# Shaping an antibody against a YhcG N-terminal domain-containing protein

The target is a YhcG N-terminal domain-containing protein from Enterobacterales: MLSNSIRPQYTIYYLGAKLIQCIREQASSTLDSIDLFDKFRKKTTSKITFVQYMYTLNWLYLLDLIELNENGDIVICF

The starting antibody Fv, numbered sequentially along each chain: VH: QVQLVQSGAEVKKPGASVKVSCKAFGYTSLKYAIHWVRQAPGQGLEWVGWIKPRFGYTNYAQKFQGRVTMTRDTSISTAYMELSRLRSDDTAVYYCAREGENVPGWAIWGQGTMVTVSS VL: DIQMTQSPSSVSASVGDRVTIACRASESVSSYLNWYQQRPGKAPQLLIYAASTRPSGVPSRFSGSGSGTDFTLTINSLQPEDFATYYCQQDYGSPVTFGGGTKLEIK

The two are predicted to dock like this:
């Protein structure tokens, strides 16, 4: 029986692409992480959990697409 | 500390194009967008758009979509804004601006470039 | 688009006075509200960011408050160099929008 659970690699890839689309539409290059999460959920229409969002952010960080500043805000590098 | 220095004033006829430059001096980072704002004489501030220098992504105010092009040359730390099909109501001072290090607001502004469009 | 309504459009006050400038957003901008000071013939300068945070180098007589839709800039003990136009700006939504400005004239 195949699991209906979301595979980690499929979830991160898909969510990463959607988060990048959301970020490209933002006017500000520095965002509060909770405000970005709220915007992200509104744009994707899925019931994305905060944990899935955090993994997605970590993936973007590893790709050098975002950073954290000294205030803990997300700095968009693309 | 970063400084933004813009190209000099321009006088143009209706229908022409103008390209304004904004060069960054000091520690420069590819992670901060360069915003463009204009101010017509005696008027308030109007956002034109931004360019993010690392990959060249842009976001333009709808009013300027189709007439504005923002580009950059990261090798010389310079952003450009080109506005085409100029008309008299494009007469304004054009500013570039950037967020400061660890400062979400736009702490760093160019000196402004006056663009005059007259027949 | 998020409209920013700024009031008053101008104010005349004496040195030492307390001045309050209001800014209202047409929808919530959370705390994504910045204040700029623009002296005649000069580029704007950041005065307050994130509604209430004063960047380094800005005098303590400037303070910001509010969240959501209603924001204020307060200048305590007005100084002669505070003659300028003040703009609020939201960077929560796209497009970025500014208030219409408040011209402060010092007697």
């Amino acid at each position: 029986m195949l699991s209906n659970s979301i595979r980690p690699q499929y979830t991160i890839y898909y969510l990463g692409a959607k988060l990048i689309q959301c970020i490209r539409e933002q006017a500000s290059s520095t965002l509060d992480s909770i405000d970005l999460f709220d915007k992200f959920r509104k744009k994707t229409t899925s019931k994305i959990t905060f944990v899935q969002y955090m993994y997605t952010l970590n993936w973007l960080y590893l790709l050098d697409l975002i950073e954290l500043n000294e205030n803990g805000d997300i700095v968009i590098c693309f | 500390q970063v400084q933004l220095v813009q190209s000099g004033a321009e006088v143009k006829k209706p229908g022409a194009s103008v390209k304004v430059s904004c060069k960054a001096f000091g520690y420069t980072s590819l992670k901060y967008a360069i915003h463009w704002v204009r101010q017509a004489p005696g008027q308030g501030l109007e956002w034109v758009g931004w360019i993010k220098p690392r990959f060249g992504y842009t976001n333009y105010a709808q009013k300027f979509q189709g007439r504005v092009t923002m580009t950059r040359d990261t090798s010389i730390s310079t952003a450009y804004m080109e506005l085409s099909r100029l008309r008299s109501d494009d007469t304004a001072v054009y500013y570039c601006a950037r967020e400061g290090e660890n400062v979400p607001g736009w702490a760093i502004w160019g000196q402004g470039t006056m663009v005059t469009v007259s027949s | 688009d998020i409209q920013m309504t700024q009031s008053p459009s101008s104010v005349s006050a004496s040195v030492g006075d307390r001045v309050t400038i209001a800014c209202r957003a047409s929808e919530s901008v959370s705390s994504y509200l910045n204040w700029y000071q623009q002296r005649p013939g000069k580029a704007p300068q950041l005065l307050i960011y994130a509604a209430s945070t004063r960047p380094s180098g800005v005098p303590s007589r400037f303070s910001g408050s509010g969240s959501g839709t209603d924001f204020t800039l307060t200048i305590n003990s007005l100084q002669p160099e505070d003659f300028a136009t003040y703009y609020c700006q939201q960077d929560y939504g796209s497009p970025v929008t500014f208030g219409g400005g408040t011209k402060l004239e010092i007697k």

Every structure and binding outcome here is computed rather than measured.

## CDR-H3 and the loop around target T30

Heavy-chain S29 has no steady target contact, while heavy-chain P104 rests against target T30. Which direction does predicted binding move with S29T and P104K? Upward, and this candidate becomes the parent sequence.

The lysine keeps the T30 contact and adds a salt bridge to target D73, while the threonine makes no steady contact. The charge pair is the likelier cause, though the two mutations arrive together.

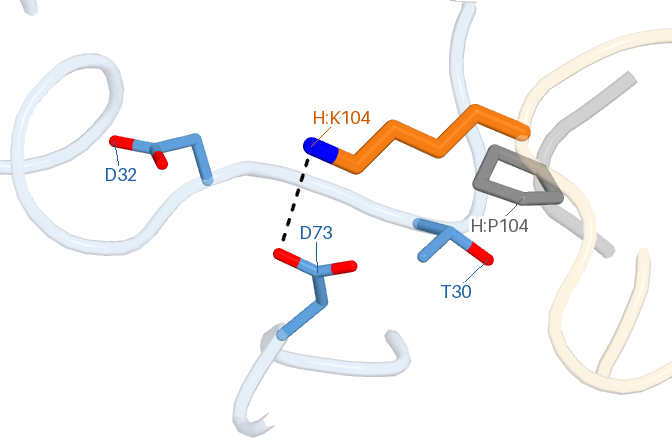
Heavy-chain P104K, with the old side chain gray, the new one orange, and target T30, D32 and D73 blue. These views use one predicted model apiece and draw its polar contacts as dashes; the text goes by what most predictions agree on, which may be fewer bonds.

Heavy-chain E99 hydrogen-bonds to target S29 and T30, and light-chain Y92 lies against target K39. E99K with Y92H: keep or toss? Toss; predicted binding worsens sharply.

The candidate cannot be placed reliably on the target, so its contacts are unknown. Plausibly, lysine fails to replace glutamate as a hydrogen-bond acceptor, but the histidine may also contribute.

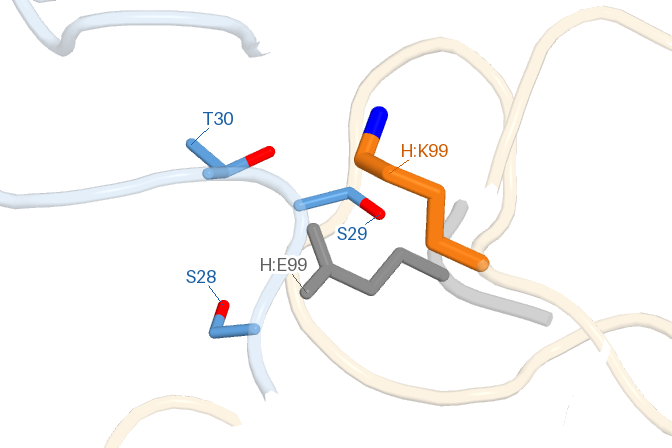
Heavy-chain E99K beside target S28, S29 and T30.

Neither heavy-chain G100 nor light-chain P55, in CDR-L2, steadily touches the target. Is the binder weaker or stronger with G100K and P55L? Stronger, by prediction, and both carry forward.

The new residues make no steady contact either. Heavy-chain E99 and N102 each gain a hydrogen bond, hinting at a shift in CDR-H3, but direct contacts do not explain the gain.

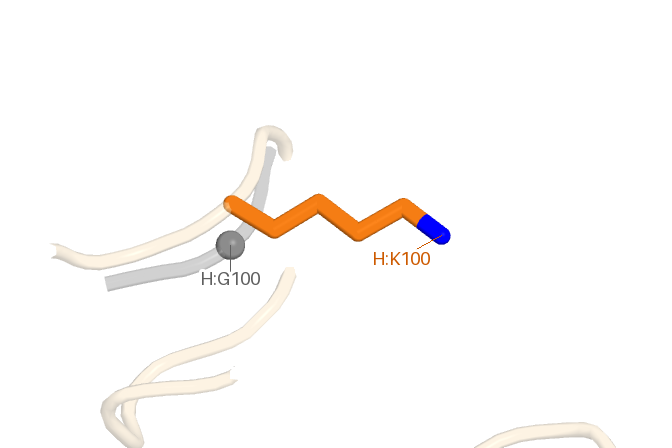
Heavy-chain G100K, with no target residue near enough to draw.

## Around target R24 and A27

Heavy-chain Y57, in CDR-H2, leans on target R24 and F78, while light-chain V96, in CDR-L3, grazes target A27. Are Y57F and V96Y tolerated without loss of affinity? No, much predicted affinity is lost, and the parent sequence stays.

The new tyrosine hydrogen-bonds to the A27 backbone, but the phenylalanine loses F78, and CDR-H1 loses its packing against target V75 and C77. Extra bulk beside A27 may tilt the target away.

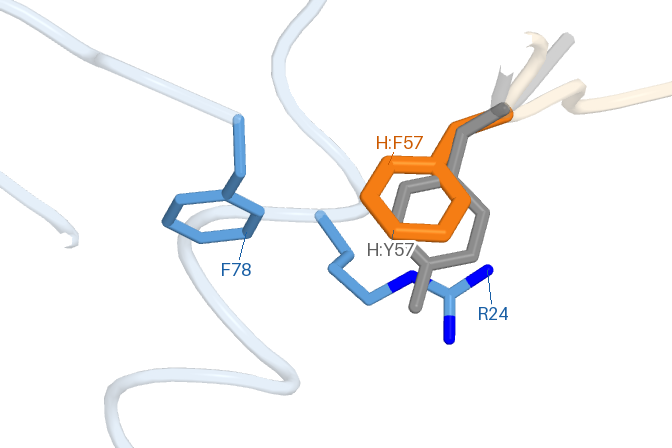
Heavy-chain Y57F beside target R24 and F78.

## The contacts of CDR-H1, CDR-H3 and CDR-L1

Heavy-chain K31 forms a salt bridge with target E67 and touches V75 and C77; heavy-chain N102 hydrogen-bonds to target E70 and N71. Do K31Y and N102F leave binding unchanged? No, predicted binding drops steeply, and both are discarded.

The tyrosine retains only C77, and the phenylalanine meets only target N69. Aromatic packing seems a poor substitute for the lost polar bonds on this acidic stretch.

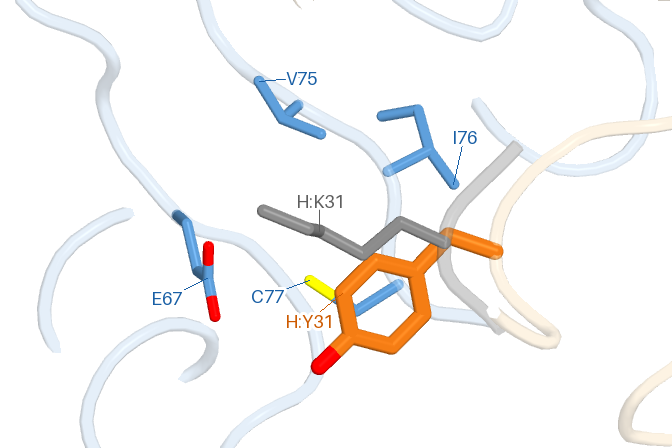
Heavy-chain K31Y beside target E67, V75, I76 and C77.

Heavy-chain Y32 touches target S29 and V75. Light-chain Y32 touches target L31 and hydrogen-bonds to target D32 and D35. Can a candidate with heavy-chain Y32R and light-chain Y32L out-bind the parent sequence? No, it is predicted to fall far short.

The arginine keeps only S29, and the leucine merely brushes D35. Thinning two contact patches at once probably explains the loss.

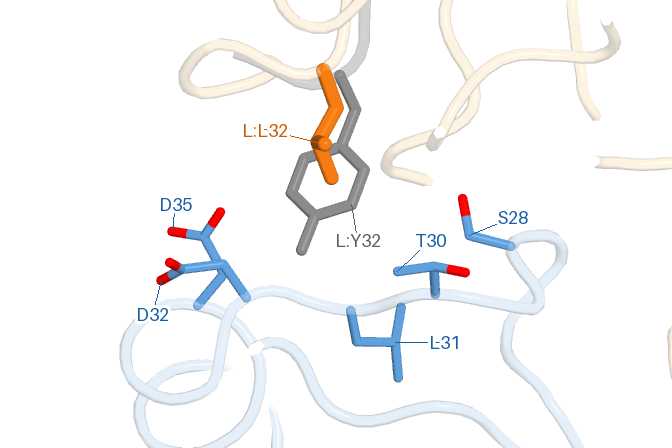
Light-chain Y32L beside target L31, D32 and D35.

Heavy-chain K104 contacts target T30 and D73, whereas light-chain S31 has no steady partner. Which way does predicted binding move with K104P and S31R? Downward, so neither is kept.

The restored proline touches T30 but cannot pair with D73. The arginine forms its own salt bridge to target D35, apparently without compensating. This supports a role for the lysine, though it does not isolate it.

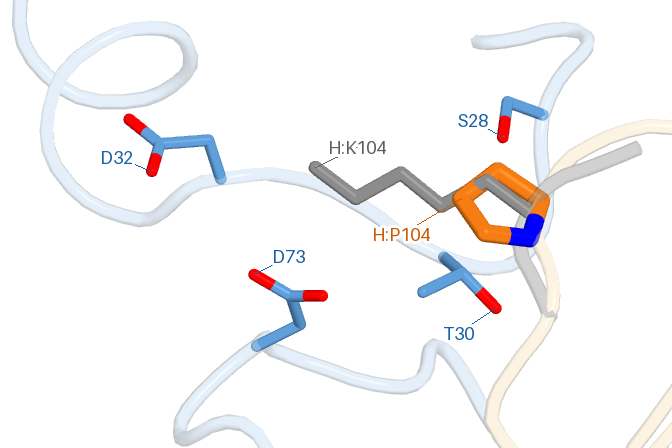
Heavy-chain K104P beside target S28, T30, D32 and D73.

## Target R24 and the helix carrying D35

Heavy-chain Y57 contacts target R24 and F78, heavy-chain K100 has no steady partner, and light-chain S30 grazes target D35. Y57I, K100G and S30Y: keep or toss? Toss; modelled binding worsens.

The new tyrosine hydrogen-bonds to target K42, but the isoleucine loses R24, and light-chain Y92 loses its hydrogen bond to target K39. Those losses may matter, as may extra loop flexibility from the glycine.

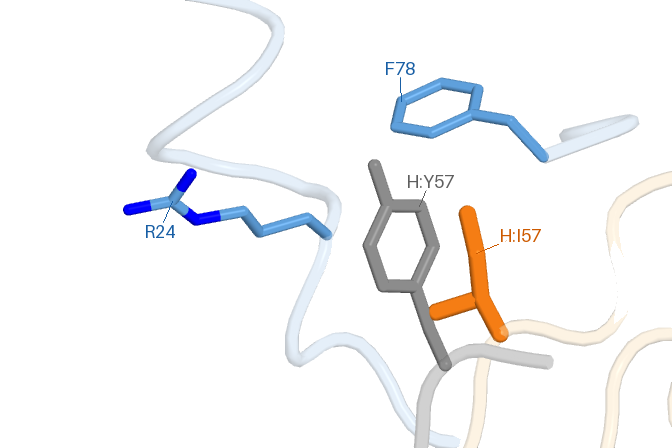
Heavy-chain Y57I beside target R24 and F78.

Light-chain Y32 engages target L31, D32 and D35, while light-chain G93 just reaches target A27. Weaker or stronger: the binder with Y32Q and G93E? Stronger, as modelled, and both enter the parent sequence.

The glutamine finds different hydrogen-bond partners, target S28 and K39, which the earlier leucine side chain could not do. The glutamate only skims A27, leaving its contribution unclear.

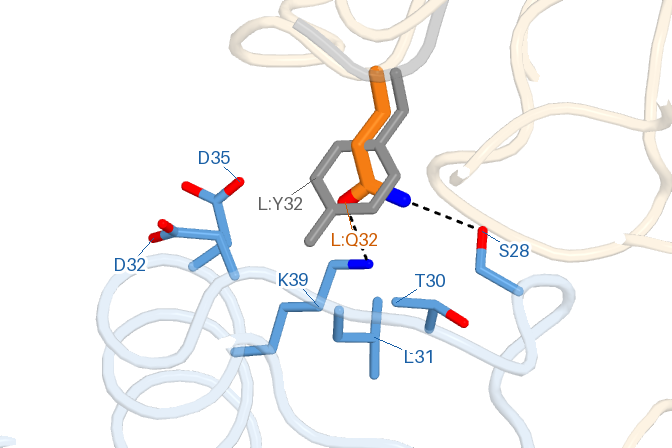
Light-chain Y32Q beside target S28, L31, D32, D35 and K39.

## CDR-H2 and its neighbouring loops

Heavy-chain W50 lightly touches target R24 through A27, and heavy-chain N102 engages target N69 through N71. Are W50R and N102D tolerated without loss of affinity? No, predicted affinity falls greatly, and the pair is dropped.

The arginine has no steady contact. The aspartate makes several hydrogen bonds but puts negative charge beside target E70. Repulsion, loss of the tryptophan's bulk, or both may outweigh those bonds.

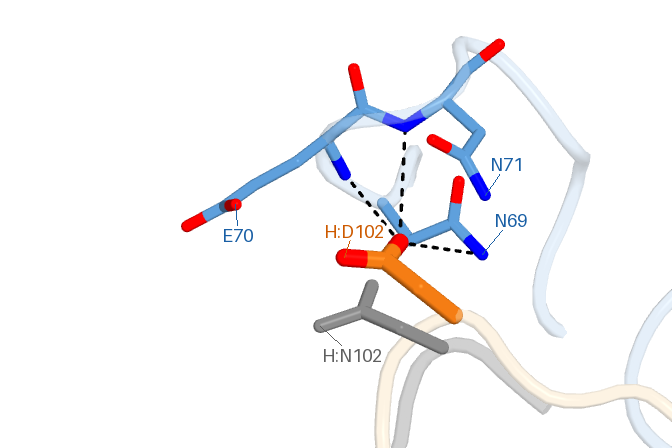
Heavy-chain N102D beside target N69, E70 and N71.

Heavy-chain R54 hydrogen-bonds to the backbone of target D64 and C77 and forms a salt bridge with D64. Light-chain D91 hydrogen-bonds to target S28. Do R54L and D91K leave binding unchanged? No, computed binding goes down, and the parent sequence stands.

The leucine scarcely reaches C77. The lysine keeps a backbone bond to S28 but lacks the side-chain one. Either loss of polar contact could be responsible.

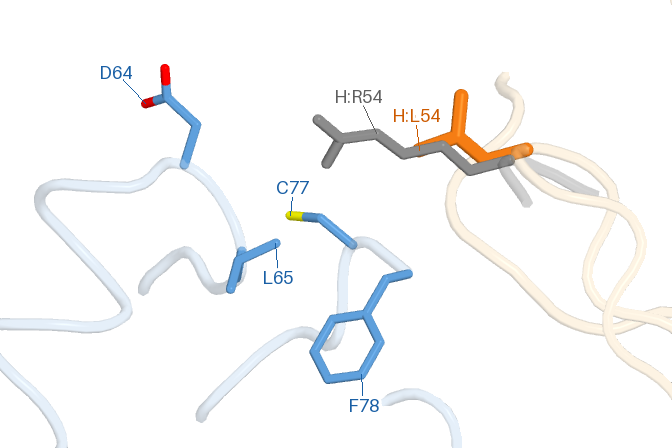
Heavy-chain R54L beside target D64, L65, C77 and F78.

Heavy-chain Y57 rests on target R24 and F78, light-chain Q32 bonds to target S28 and K39, and light-chain P95 has no steady contact. Can Y57F, Q32Y and P95S together out-bind the parent sequence? Yes, they are predicted to, and all three carry forward.

The phenylalanine holds both R24 and F78, and the serine brushes target A27. The restored tyrosine regains its earlier contacts and also touches S28. No single mutation can claim the gain, but Y57F appearing here suggests that light-chain V96Y drove the earlier loss.

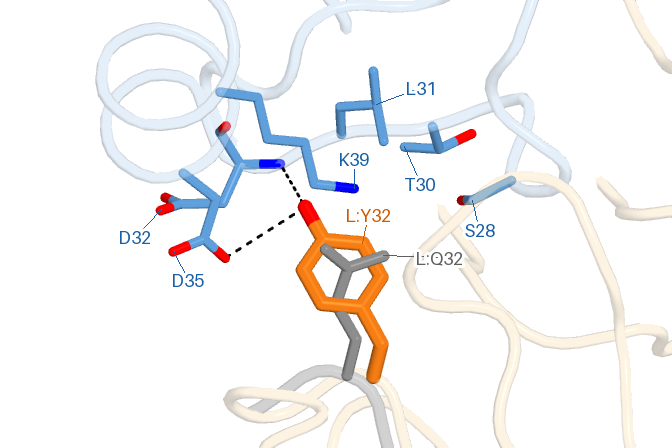
Light-chain Q32Y beside target S28, L31, D32, D35 and K39.

## The target's C-terminus

Heavy-chain R54 now bonds to the backbone of target D64, C77 and F78, while light-chain S95 grazes target A27. Which direction does predicted binding take with R54L and S95E? Downward, so both are set aside.

The leucine keeps only packing against F78, and the glutamate has no steady contact. A second decline with R54L, alongside a different mutation, suggests that the arginine's hydrogen bonds matter.

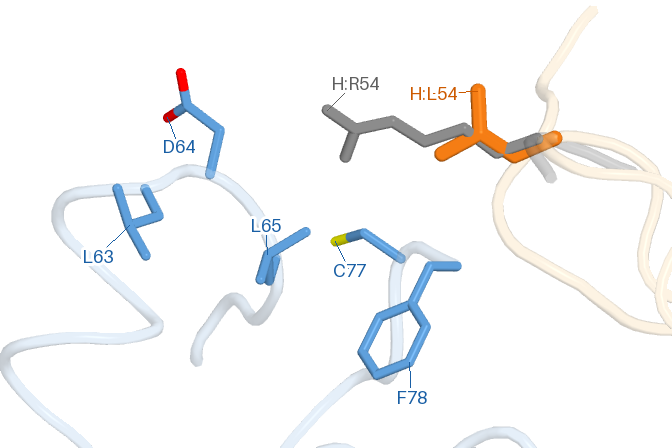
Heavy-chain R54L beside target L63, D64, L65, C77 and F78.

Heavy-chain L30 skims target C77 and F78. Heavy-chain F55 nestles against target L65 and F78, sharing a backbone hydrogen bond with the latter. L30D with F55V: keep or toss? Toss; binding is expected to worsen.

The aspartate makes no steady contact, and the valine retains only packing against F78. It is probably too small to span this hydrophobic patch, and a nearby charge may be unwelcome too.

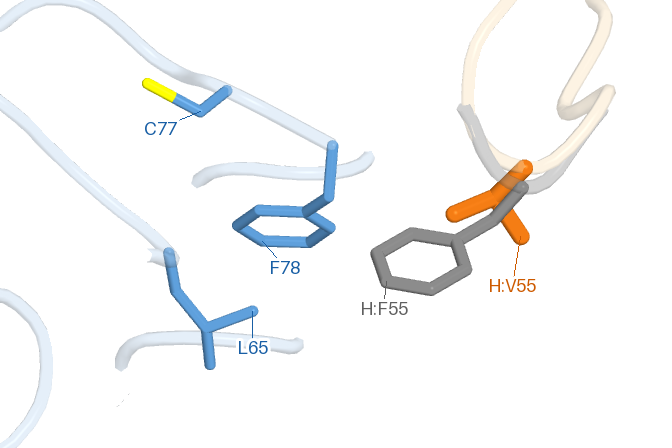
Heavy-chain F55V beside target L65, C77 and F78.

Heavy-chain W50 sits against target A27, and heavy-chain R54 holds the backbone of target D64, C77 and F78. Weaker or stronger with W50D and R54F? Far weaker, by prediction, and neither is kept.

The aspartate loses A27, while the phenylalanine touches target L65 and F78 without hydrogen-bonding. CDR-H1 also loses contacts. Both candidates that replace W50 with a charged residue fare very poorly, so its ring may support the surrounding interface.

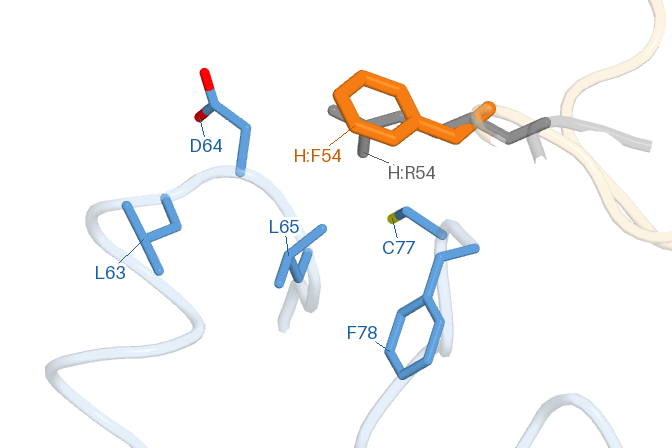
Heavy-chain R54F beside target L63, D64, L65, C77 and F78.

## The whole interface

The best design carries heavy-chain S29T, Y57F, G100K and P104K with light-chain P55L, G93E and P95S. It is predicted to bind far better than the start, with a confidently modelled interface.

Its sequence: VH: QVQLVQSGAEVKKPGASVKVSCKAFGYTTLKYAIHWVRQAPGQGLEWVGWIKPRFGFTNYAQKFQGRVTMTRDTSISTAYMELSRLRSDDTAVYYCAREKENVKGWAIWGQGTMVTVSS VL: DIQMTQSPSSVSASVGDRVTIACRASESVSSYLNWYQQRPGKAPQLLIYAASTRLSGVPSRFSGSGSGTDFTLTINSLQPEDFATYYCQQDYESSVTFGGGTKLEIK

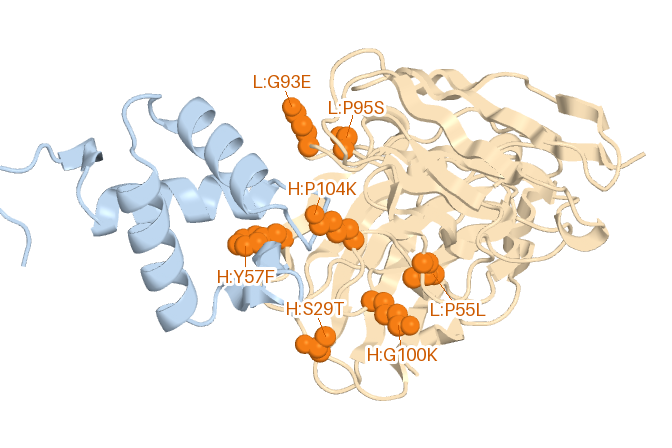
The final complex, with the target pale blue, the binder pale orange, and side chains that differ from the start as orange spheres.

What does this target want from a binder? Because mutations always arrive in groups, each preference is an inference. Along the target's acidic stretch, the predictions favor lysines at heavy-chain 31 and 104, facing target E67 and D73, and a neutral amide at heavy-chain 102. Against target S29 and T30, they favor the hydrogen-bond acceptor heavy-chain E99.

Around the target's C-terminus, they favor heavy-chain R54 for backbone hydrogen bonds and aromatic rings at heavy-chain 55 and 57, with heavy-chain W50 beside target A27. Light-chain 32 appears to need a hydrogen-bonding side chain, such as tyrosine or glutamine.

The predictions discourage trading these polar contacts for hydrophobic ones, reversing the charge at heavy-chain 99, placing an acid beside target E70, putting a charge at heavy-chain 50, or adding bulk at light-chain 96.